# Mutating a minibinder against the redox-sensing repressor Rex

The target is the bacterial redox-sensing transcriptional repressor Rex.

Target sequence: METSSEKKKIPHMTITRLAQYLNCLSLLPREHYKEISSKELAAKIGLKPTVIRQDFHHFGGFGQAGYRYKVPNLIDGLERILGLDQKQNVIIVGVGHLGQALANYRNFEKLGLRLVGLFDINPRLIGITIRDVRVRDIDEIPGVVERDNVAIGIITTPAEAAQSTANLLAHAGVKGIWNFSPVNVAGPAGVIIQNEHLSVGMMTLSYMLKQSHPPEAQG

Starting binder: QERLELFRKLLDLIKKNGFDLDDDDDFRRFLAKANERFPDYDDDAIQYMELFIAFFYDNGLLDDLLRR

Modelled complex:
């Protein structure tokens, strides 16, 4: 049964949608989009304008009646709501191919996330530099987290190492864990865990590729 | 649909250039080439599909796709 604080609680899906809005707005060409309506933003994302206005209402709105918004002000407001107005240092644990691809992912830097450390246990990877960040031994994580005030740890290890890596990151003092391994991880109270579902997308692509063009049939 | 087409183009790039993804240097060269080669695609879309290439590789599913 709903509590009396229903309208004061922010639904998880609203937070997820706010991230989608910010991502969309950040990619707009500034010369064409000094302002945007909820109708225009809805069309770009595939939502109804009423959903966008309701989401913005949770935070007091961003314009008169929620109709037109100055894009820089909307971006600034969304960044504050999502906590992105504070630049956050991030590390990646696991420098296999997924970790290397993520280390090159420019969207983190656009959102004010600064990659300050890469870590692995494999001596063949330790010492390699990716985008000016040197891969270090996993034993160095606590020192780097303390020294660089690391807020977020990203997990790109194989499944069997994912939970122990989450435990290590939590013990080292990170505030959040962004897990890209194929299994979910858990953490202690006070550490925010976001488990990504790349495995779902992979299975979907694998199915679609096999249905469309079997390798043997193509040649 | 658009993601499937881009994913196939990334697979073709690996095959045509002969990148050996077991070689970390070649994998990094693949990433650099992919980010350069497809100017008509949104950069985020390219990089998102690169995450899936890496994820397929890590799960042992990429070799079958590349053998063609």
């Amino acid at each position: 049964m709903e509590t009396s604080s229903e309208k004061k609680k922010i639904p998880h899906m609203t937070i997820t949608r706010l991230a989608q809005y910010l991502n969309c707005l950040s990619l707009l060409p500034r010369e064409h989009y000094k302002e945007i309506s909820s109708k225009e933003l809805a069309a770009k994302i595939g939502l109804k304008p009423t959903v966008i206005r309701q989401d913005f209402h949770h935070f007091g709105g961003f314009g008169q009646a929620g109709y037109r918004y100055k894009v820089p002000n909307l971006i600034d407001g969304l960044e504050r709501i999502l906590g992105l107005d504070q630049k956050q240092n991030v590390i990646i644990v696991g420098v296999g191919h997924l970790g290397q691809a993520l280390a090159n992912y420019r969207n983190f830097e656009k959102l004010g996330l600064r990659l300050v450390g890469l870590f692995d246990i494999n001596p063949r990877l330790i010492g390699i530099t990716i985008r000016d960040v040197r891969v270090r031994d996993i034993d160095e994580i606590p020192g780097v987290v303390e020294r660089d005030n690391v807020a977020i740890g990203i997990i790109t290890t194989p499944a069997e190492a994912a939970q122990s890596t989450a435990n290590l990151l939590a013990h080292a003092g990170v505030k959040g864990i962004w897990n890209f391994s194929p299994v979910n991880v858990a953490g202690p109270a006070g550490v925010i865990i976001q488990n990504e579902h790349l495995s779902v997308g992979m299975m979907t692509l694998s199915y679609m590729l096999k249905q469309s063009h079997p390798p043997e049939a193509q040649g | 649909q658009e993601r499937l087409e881009l994913f196939r183009k990334l697979l073709d790039l690996i095959k045509k250039n002969g990148f050996d993804l077991d070689d970390d240097d070649d994998f990094r060269r693949f990433l650099a080439k992919a980010n350069e080669r497809f100017p008509d695609y949104d950069d985020d879309a390219i990089q998102y599909m690169e995450l899936f290439i890496a994820f397929f590789y890590d799960n042992g599913l990429l070799d079958d796709l590349l053998r063609r």

All structures here are computed, and every gain, loss or tie is likewise an estimate, not a measurement.

## N59D

What happens if the binder's N59, in helix 3, becomes an acid? Predicted binding is reduced, so the starting design remains the template, the best so far. N59 lies against Rex M202, whereas the variant cannot be placed reliably. A charge beside methionine's nonpolar side chain may be costly to shield from water.

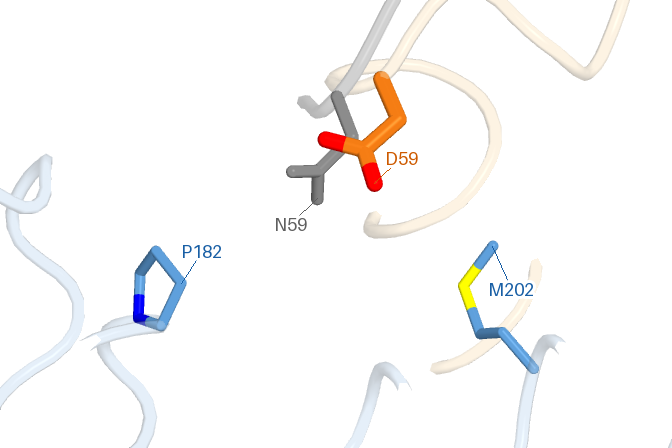
N59D near Rex P182 and M202, with the old side chain gray, the new one orange and target residues blue. Each close-up shows one of several predicted models, with close polar atoms joined by dashes; the discussion ignores those that don't recur across predictions.

## L21F

How does an aromatic ring fare at the binder's loop position 21? Predicted affinity is unchanged, and the template keeps L21. Both residues hydrogen-bond to Rex H97 through their backbone, which probably explains why the side chain matters little.

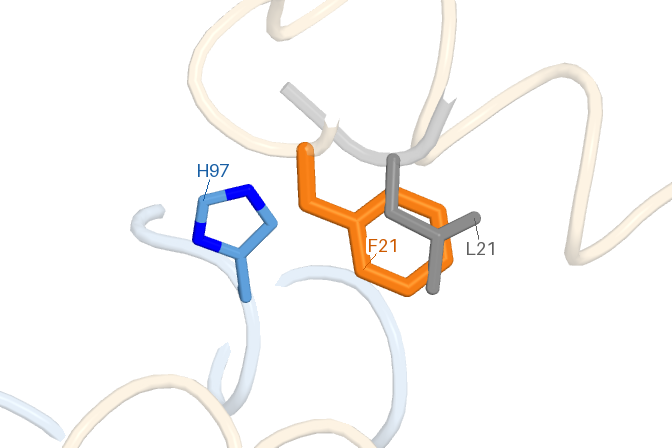
L21F beside Rex H97.

## Q47L

What if leucine replaces glutamine in helix 3? The variant is superior by the score and becomes the template. Q47 hydrogen-bonds to the backbone of Rex N104 and R106 and touches Y105. Leucine gives up those bonds and packs against Rex L102 and Y105, nonpolar surfaces that likely suit it better. The binder's L31 also gains contact with Rex Q100 and A101, though its L51 and F56 lose some packing.

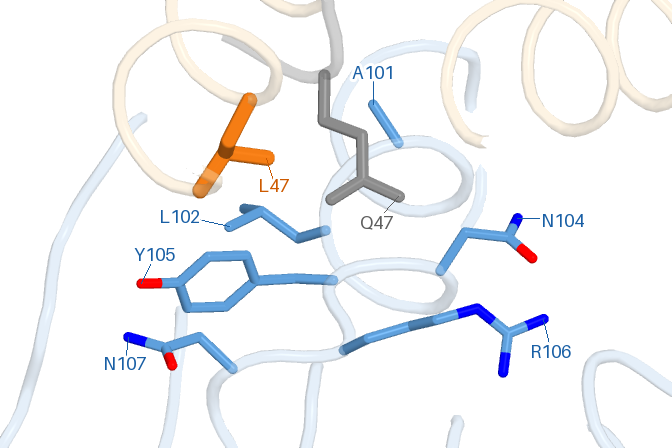
Q47L with Rex L102, N104, Y105 and R106.

## D44E

Does the length of the acid at binder position 44 matter? Predicted binding stays level, and D44 is retained. Aspartate hydrogen-bonds to Rex Y105, while the longer glutamate only grazes it, suggesting that this bond contributes little here.

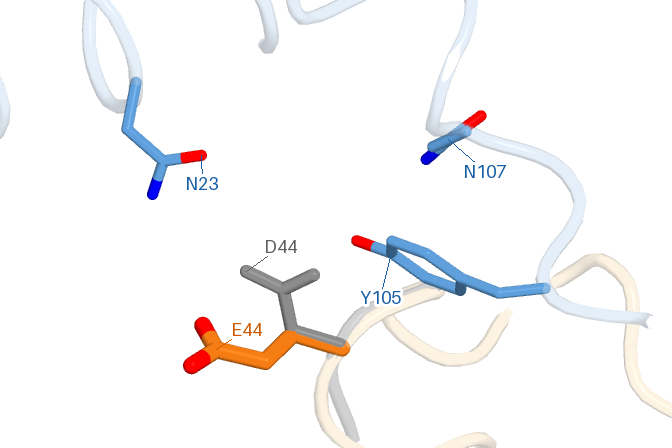
D44E near Rex Y105 and N107.

## F27Y/D43N

What comes of adding a hydroxyl in helix 2 and removing a charge in helix 3? Predicted affinity is higher, and both mutations enter the template. Y27 keeps phenylalanine's packing on Rex H97 and Q100 and adds a hydrogen bond to the H97 backbone. N43, whose amide can donate as well as accept, bonds to Rex N107, which D43 merely touches. The binder's D44 now bonds to N107 too. Either mutation, or both, could account for the gain.

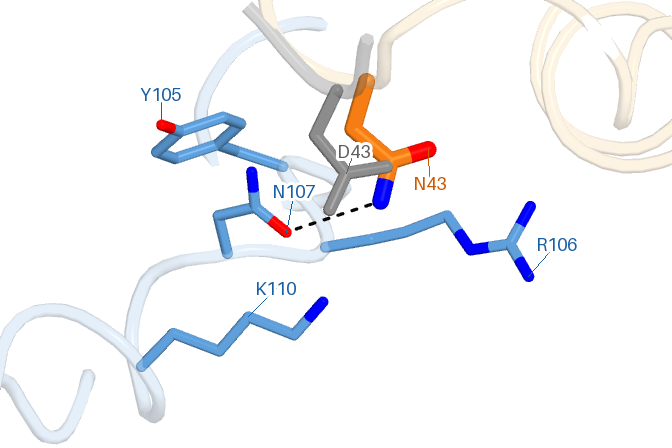
D43N with Rex Y105, R106 and N107.

## L51R

How does arginine do at position 51 of helix 3? Predicted binding is sharply reduced, so leucine stays. L51 nestles against Rex L98, L102 and F180, and with arginine no dependable complex emerges. This hydrophobic patch presumably has nothing to offer a long, charged side chain.

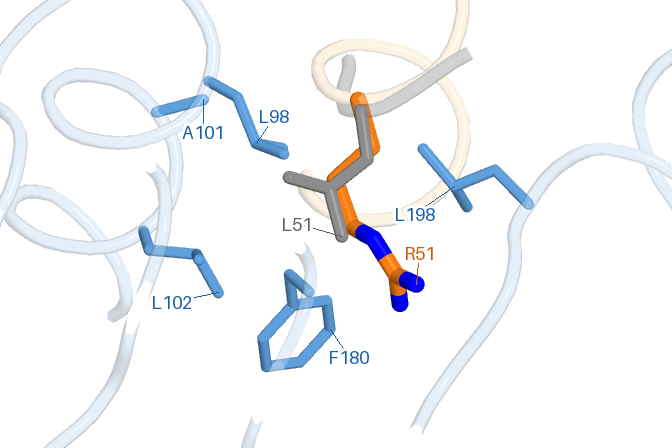
L51R among Rex L98, L102 and F180.

## Q1D/R8K/N35Y

What follows from mutating the binder's N-terminus, helix 1 and helix 2 together? This variant is superior by the score and takes over as the template. D1 touches Rex M208, where Q1 has no lasting contact. K8 preserves arginine's packing on Rex L209 and its hydrogen bond to S212. Y35 still lies against Rex R106 but lacks the backbone bond made by N35. Elsewhere, the binder's R28 and L31 reach Rex I130 and N104 respectively, while its D58 loses a bond to H97. Broader packing may explain the result, but no single mutation can be credited.

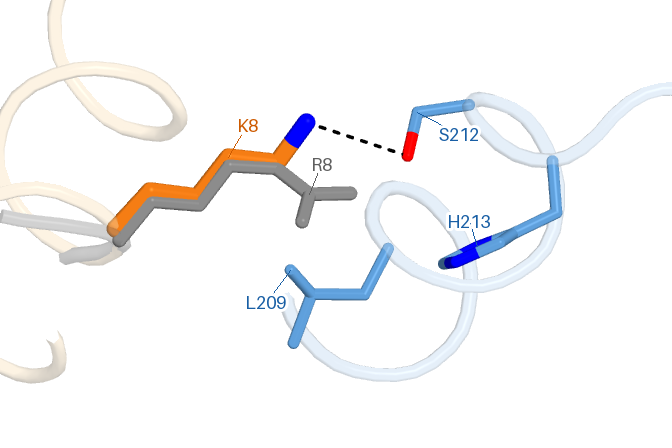
R8K beside Rex L209 and S212.

## F55A

What is the effect of trimming a helix 3 ring to a methyl group? Predicted binding is improved, and A55 joins the template. F55 touches Rex L198, S199 and M202, but alanine reaches only M202, so the local contacts do not explain the gain. Perhaps the smaller residue lets the binder settle differently, since its R28 now hydrogen-bonds to Rex Q100.

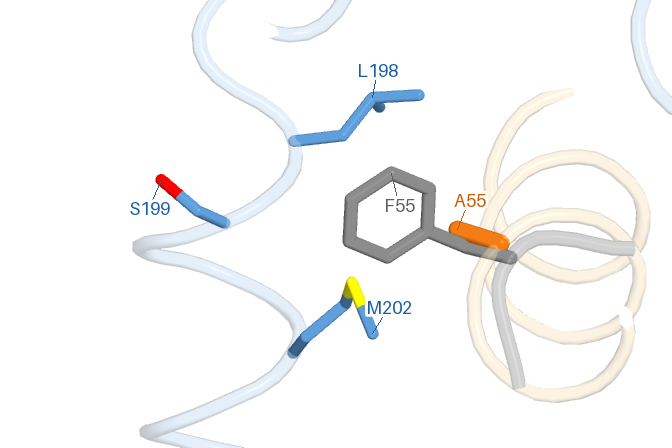
F55A facing Rex L198, S199 and M202.

## L31V/M49K/A54G/F56I

How does the binder respond to this set across helices 2 and 3? Predicted affinity is far lower, and the template is kept. In the template, L31 rests on Rex Q100, A101 and N104, A54 on H97 and L98, and F56 on M202, while M49 brushes L205. The variant has no trustworthy placement. Smaller side chains may leave gaps, glycine may loosen the helix, and lysine adds charge near a nonpolar surface, but these causes cannot be separated.

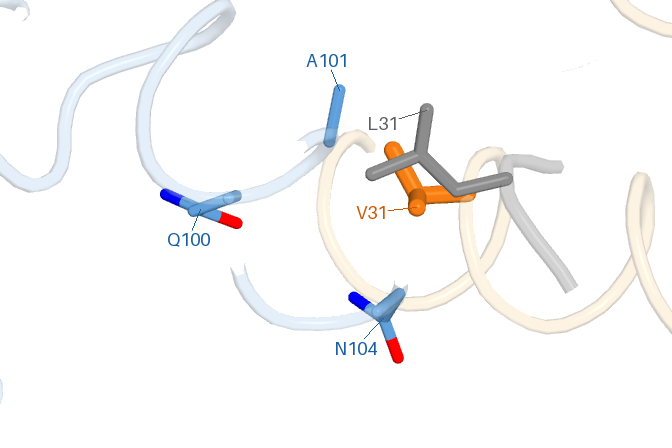
L31V with Rex Q100, A101 and N104.

## K8G/Y35H/D44Y

And what of glycine in helix 1, histidine in helix 2 and tyrosine in helix 3? The variant is inferior by the score, so none is adopted. Glycine loses the contacts of K8 with Rex L209 and S212. H35 leaves Rex R106 and only skims N104. Y44 packs on Rex Y105 but lacks aspartate's hydrogen bonds to Y105 and N107. The binder's R28 also loses its bond to Rex Q100. Together, these losses plausibly outweigh a new contact between the binder's L47 and Rex A101.

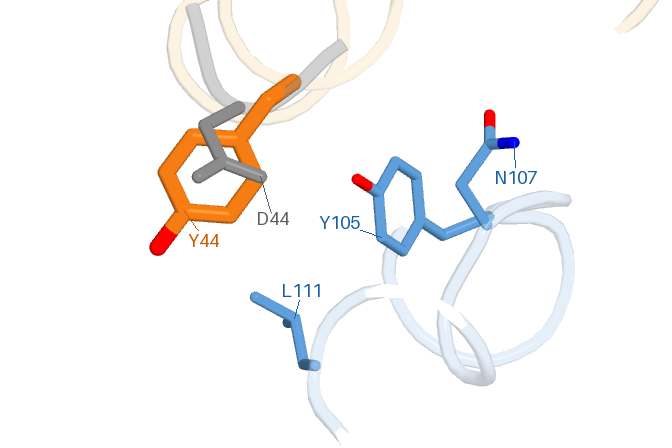
D44Y near Rex Y105 and N107.

## A32E/F56W

What do an acid in helix 2 and a larger ring in helix 3 bring? Predicted binding is about the same, and the template stands. Like alanine, E32 hardly meets the target. W56 spreads beyond Rex M202 onto L205 and S206, but the binder's R28 loses its bond to Rex Q100. There seems to be room for tryptophan, though the extra packing yields no net gain in this pair.

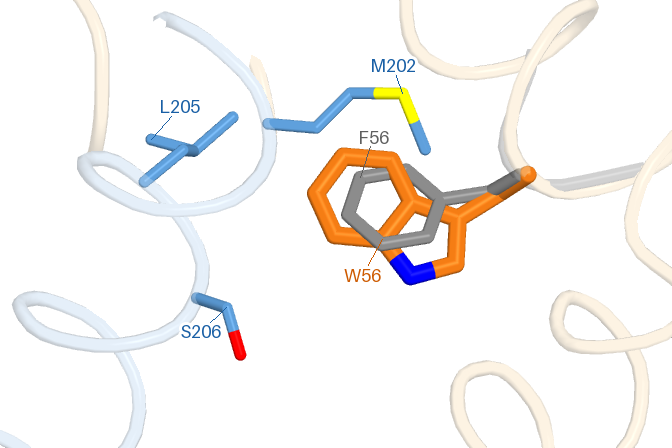
F56W against Rex M202, L205 and S206.

## D24T/R28N/F52Y/D63E

Where do these mutations in helices 2, 3 and 4 lead? They give higher predicted affinity and are all carried into the template. N28 keeps arginine's contact with Rex I130, and its compact amide hydrogen-bonds to N104 as well as Q100. Y52 covers Rex L198, G201 and L205 just as phenylalanine does. Position 24 remains marginal, and position 63 stays off the target. The binder's D58 regains its bond to Rex H97, and its F56 reaches L205. The added hydrogen bonds are a plausible cause, though no mutation is tested alone.

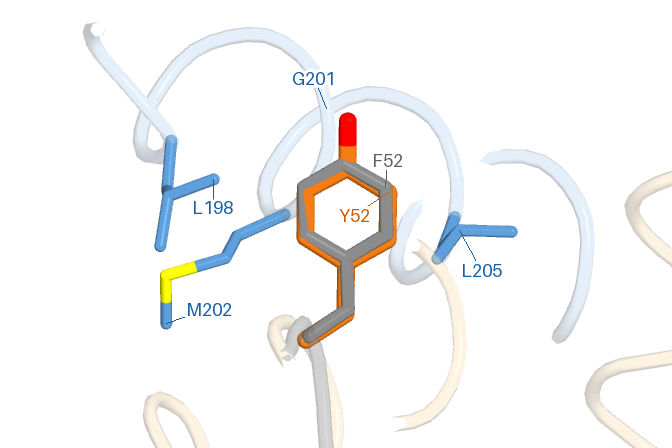
F52Y with Rex L198, G201 and L205.

## Y27M

What if flexible methionine takes the place of the binder's Y27? Predicted affinity holds about steady, and tyrosine is kept. M27 still packs on Rex H97 but loses the Q100 contact and the bond to the H97 backbone. That bond therefore appears dispensable in this template, a reason not to credit it for the earlier F27Y/D43N gain.

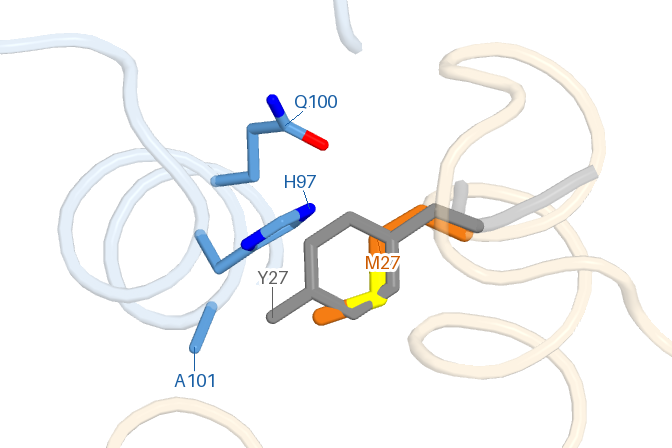
Y27M beside Rex H97 and Q100.

## R68Q

Does the side-chain charge at the binder's C-terminus count? The variant is equivalent by the score, leaving R68 in place. Arginine has no persistent target contact and glutamine only brushes Rex L209, so this position probably lies outside the working interface.

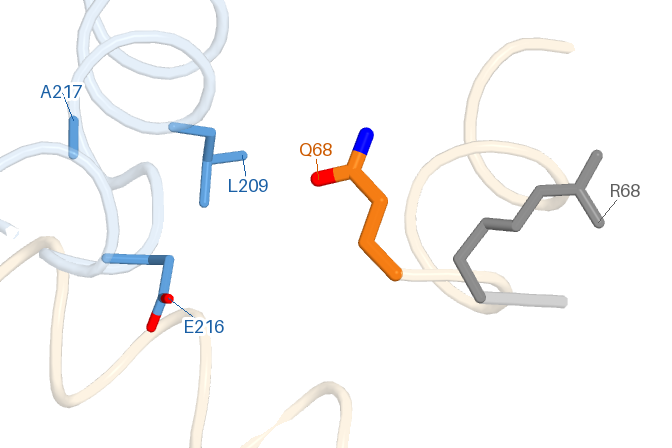
R68Q near Rex L209, E216 and A217.

## Y35L/L51N

How does a leucine in helix 2 combine with an asparagine in helix 3? Predicted binding is greatly reduced, and both are discarded. In the template, Y35 lies on Rex N104 and R106, and L51 on L98, L102, F180 and L198. The variant finds no reliable binding position. Together with L51R, this suggests that the hydrophobic patch disfavors polar side chains, charged or not, although Y35L may share the blame.

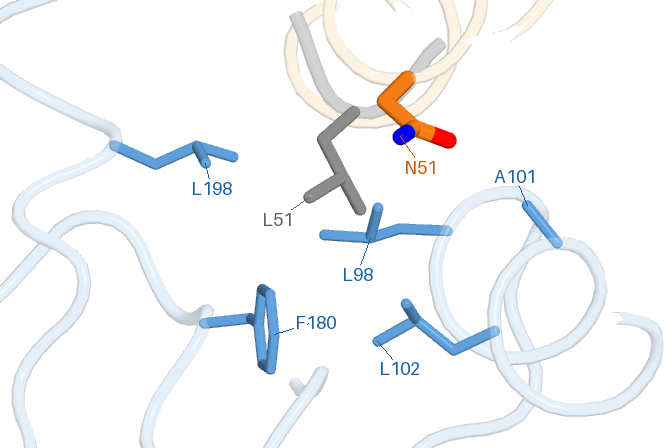
L51N among Rex L98, L102, F180 and L198.

## The resulting design

The best design overall is the template reached with D24T/R28N/F52Y/D63E, which also carries Q47L, F27Y/D43N, Q1D/R8K/N35Y and F55A. Its predicted binding is far better than that of the starting binder, and its interface is modelled with confidence.

Final binder: DERLELFKKLLDLIKKNGFDLDDTDDYNRFLAKAYERFPDYDNDAILYMELYIAAFYDNGLLEDLLRR

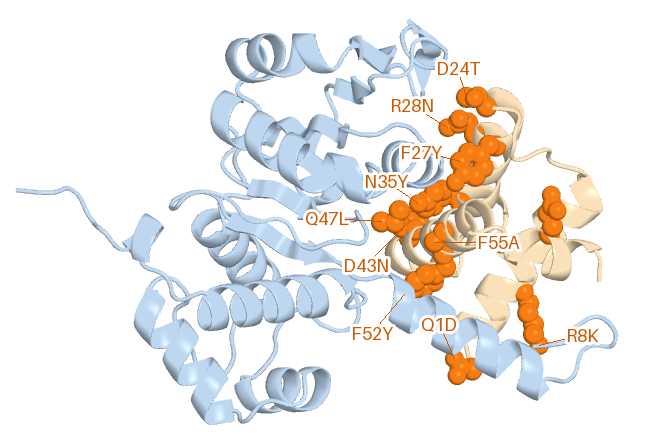
The final complex, with Rex pale blue, the binder pale orange and side chains that differ from the start as orange spheres.

## What Rex wants from a binder

The predictions favor a nonpolar core on the binder's helix 3: leucine at 47 against Rex L102 and Y105, and leucine at 51 against L98, L102, F180 and L198. Aromatic residues at binder positions 52 and 56 cover the Rex surface from L198 to L205, while position 55 does better with alanine than phenylalanine. The binder's L4, F7, K8 and L65 extend the packing to Rex L209.

Around this core, the favored design pairs polar groups with polar partners: binder N28 with Rex Q100 and N104, N43 and D44 with N107, D58 with H97, and K8 with S212. Its L31 and Y35 add packing near Rex N104. Most of these are supported only by combined mutations. Binder positions 21, 27 and 68 tolerate the alternatives tried, and 44 accepts either acid.

The predictions argue against charged or polar residues at binder position 51 and aspartate at 59. Less specifically, they disfavor the combinations that shrink L31, A54 and F56 or strip the contacts of K8, Y35 and D44.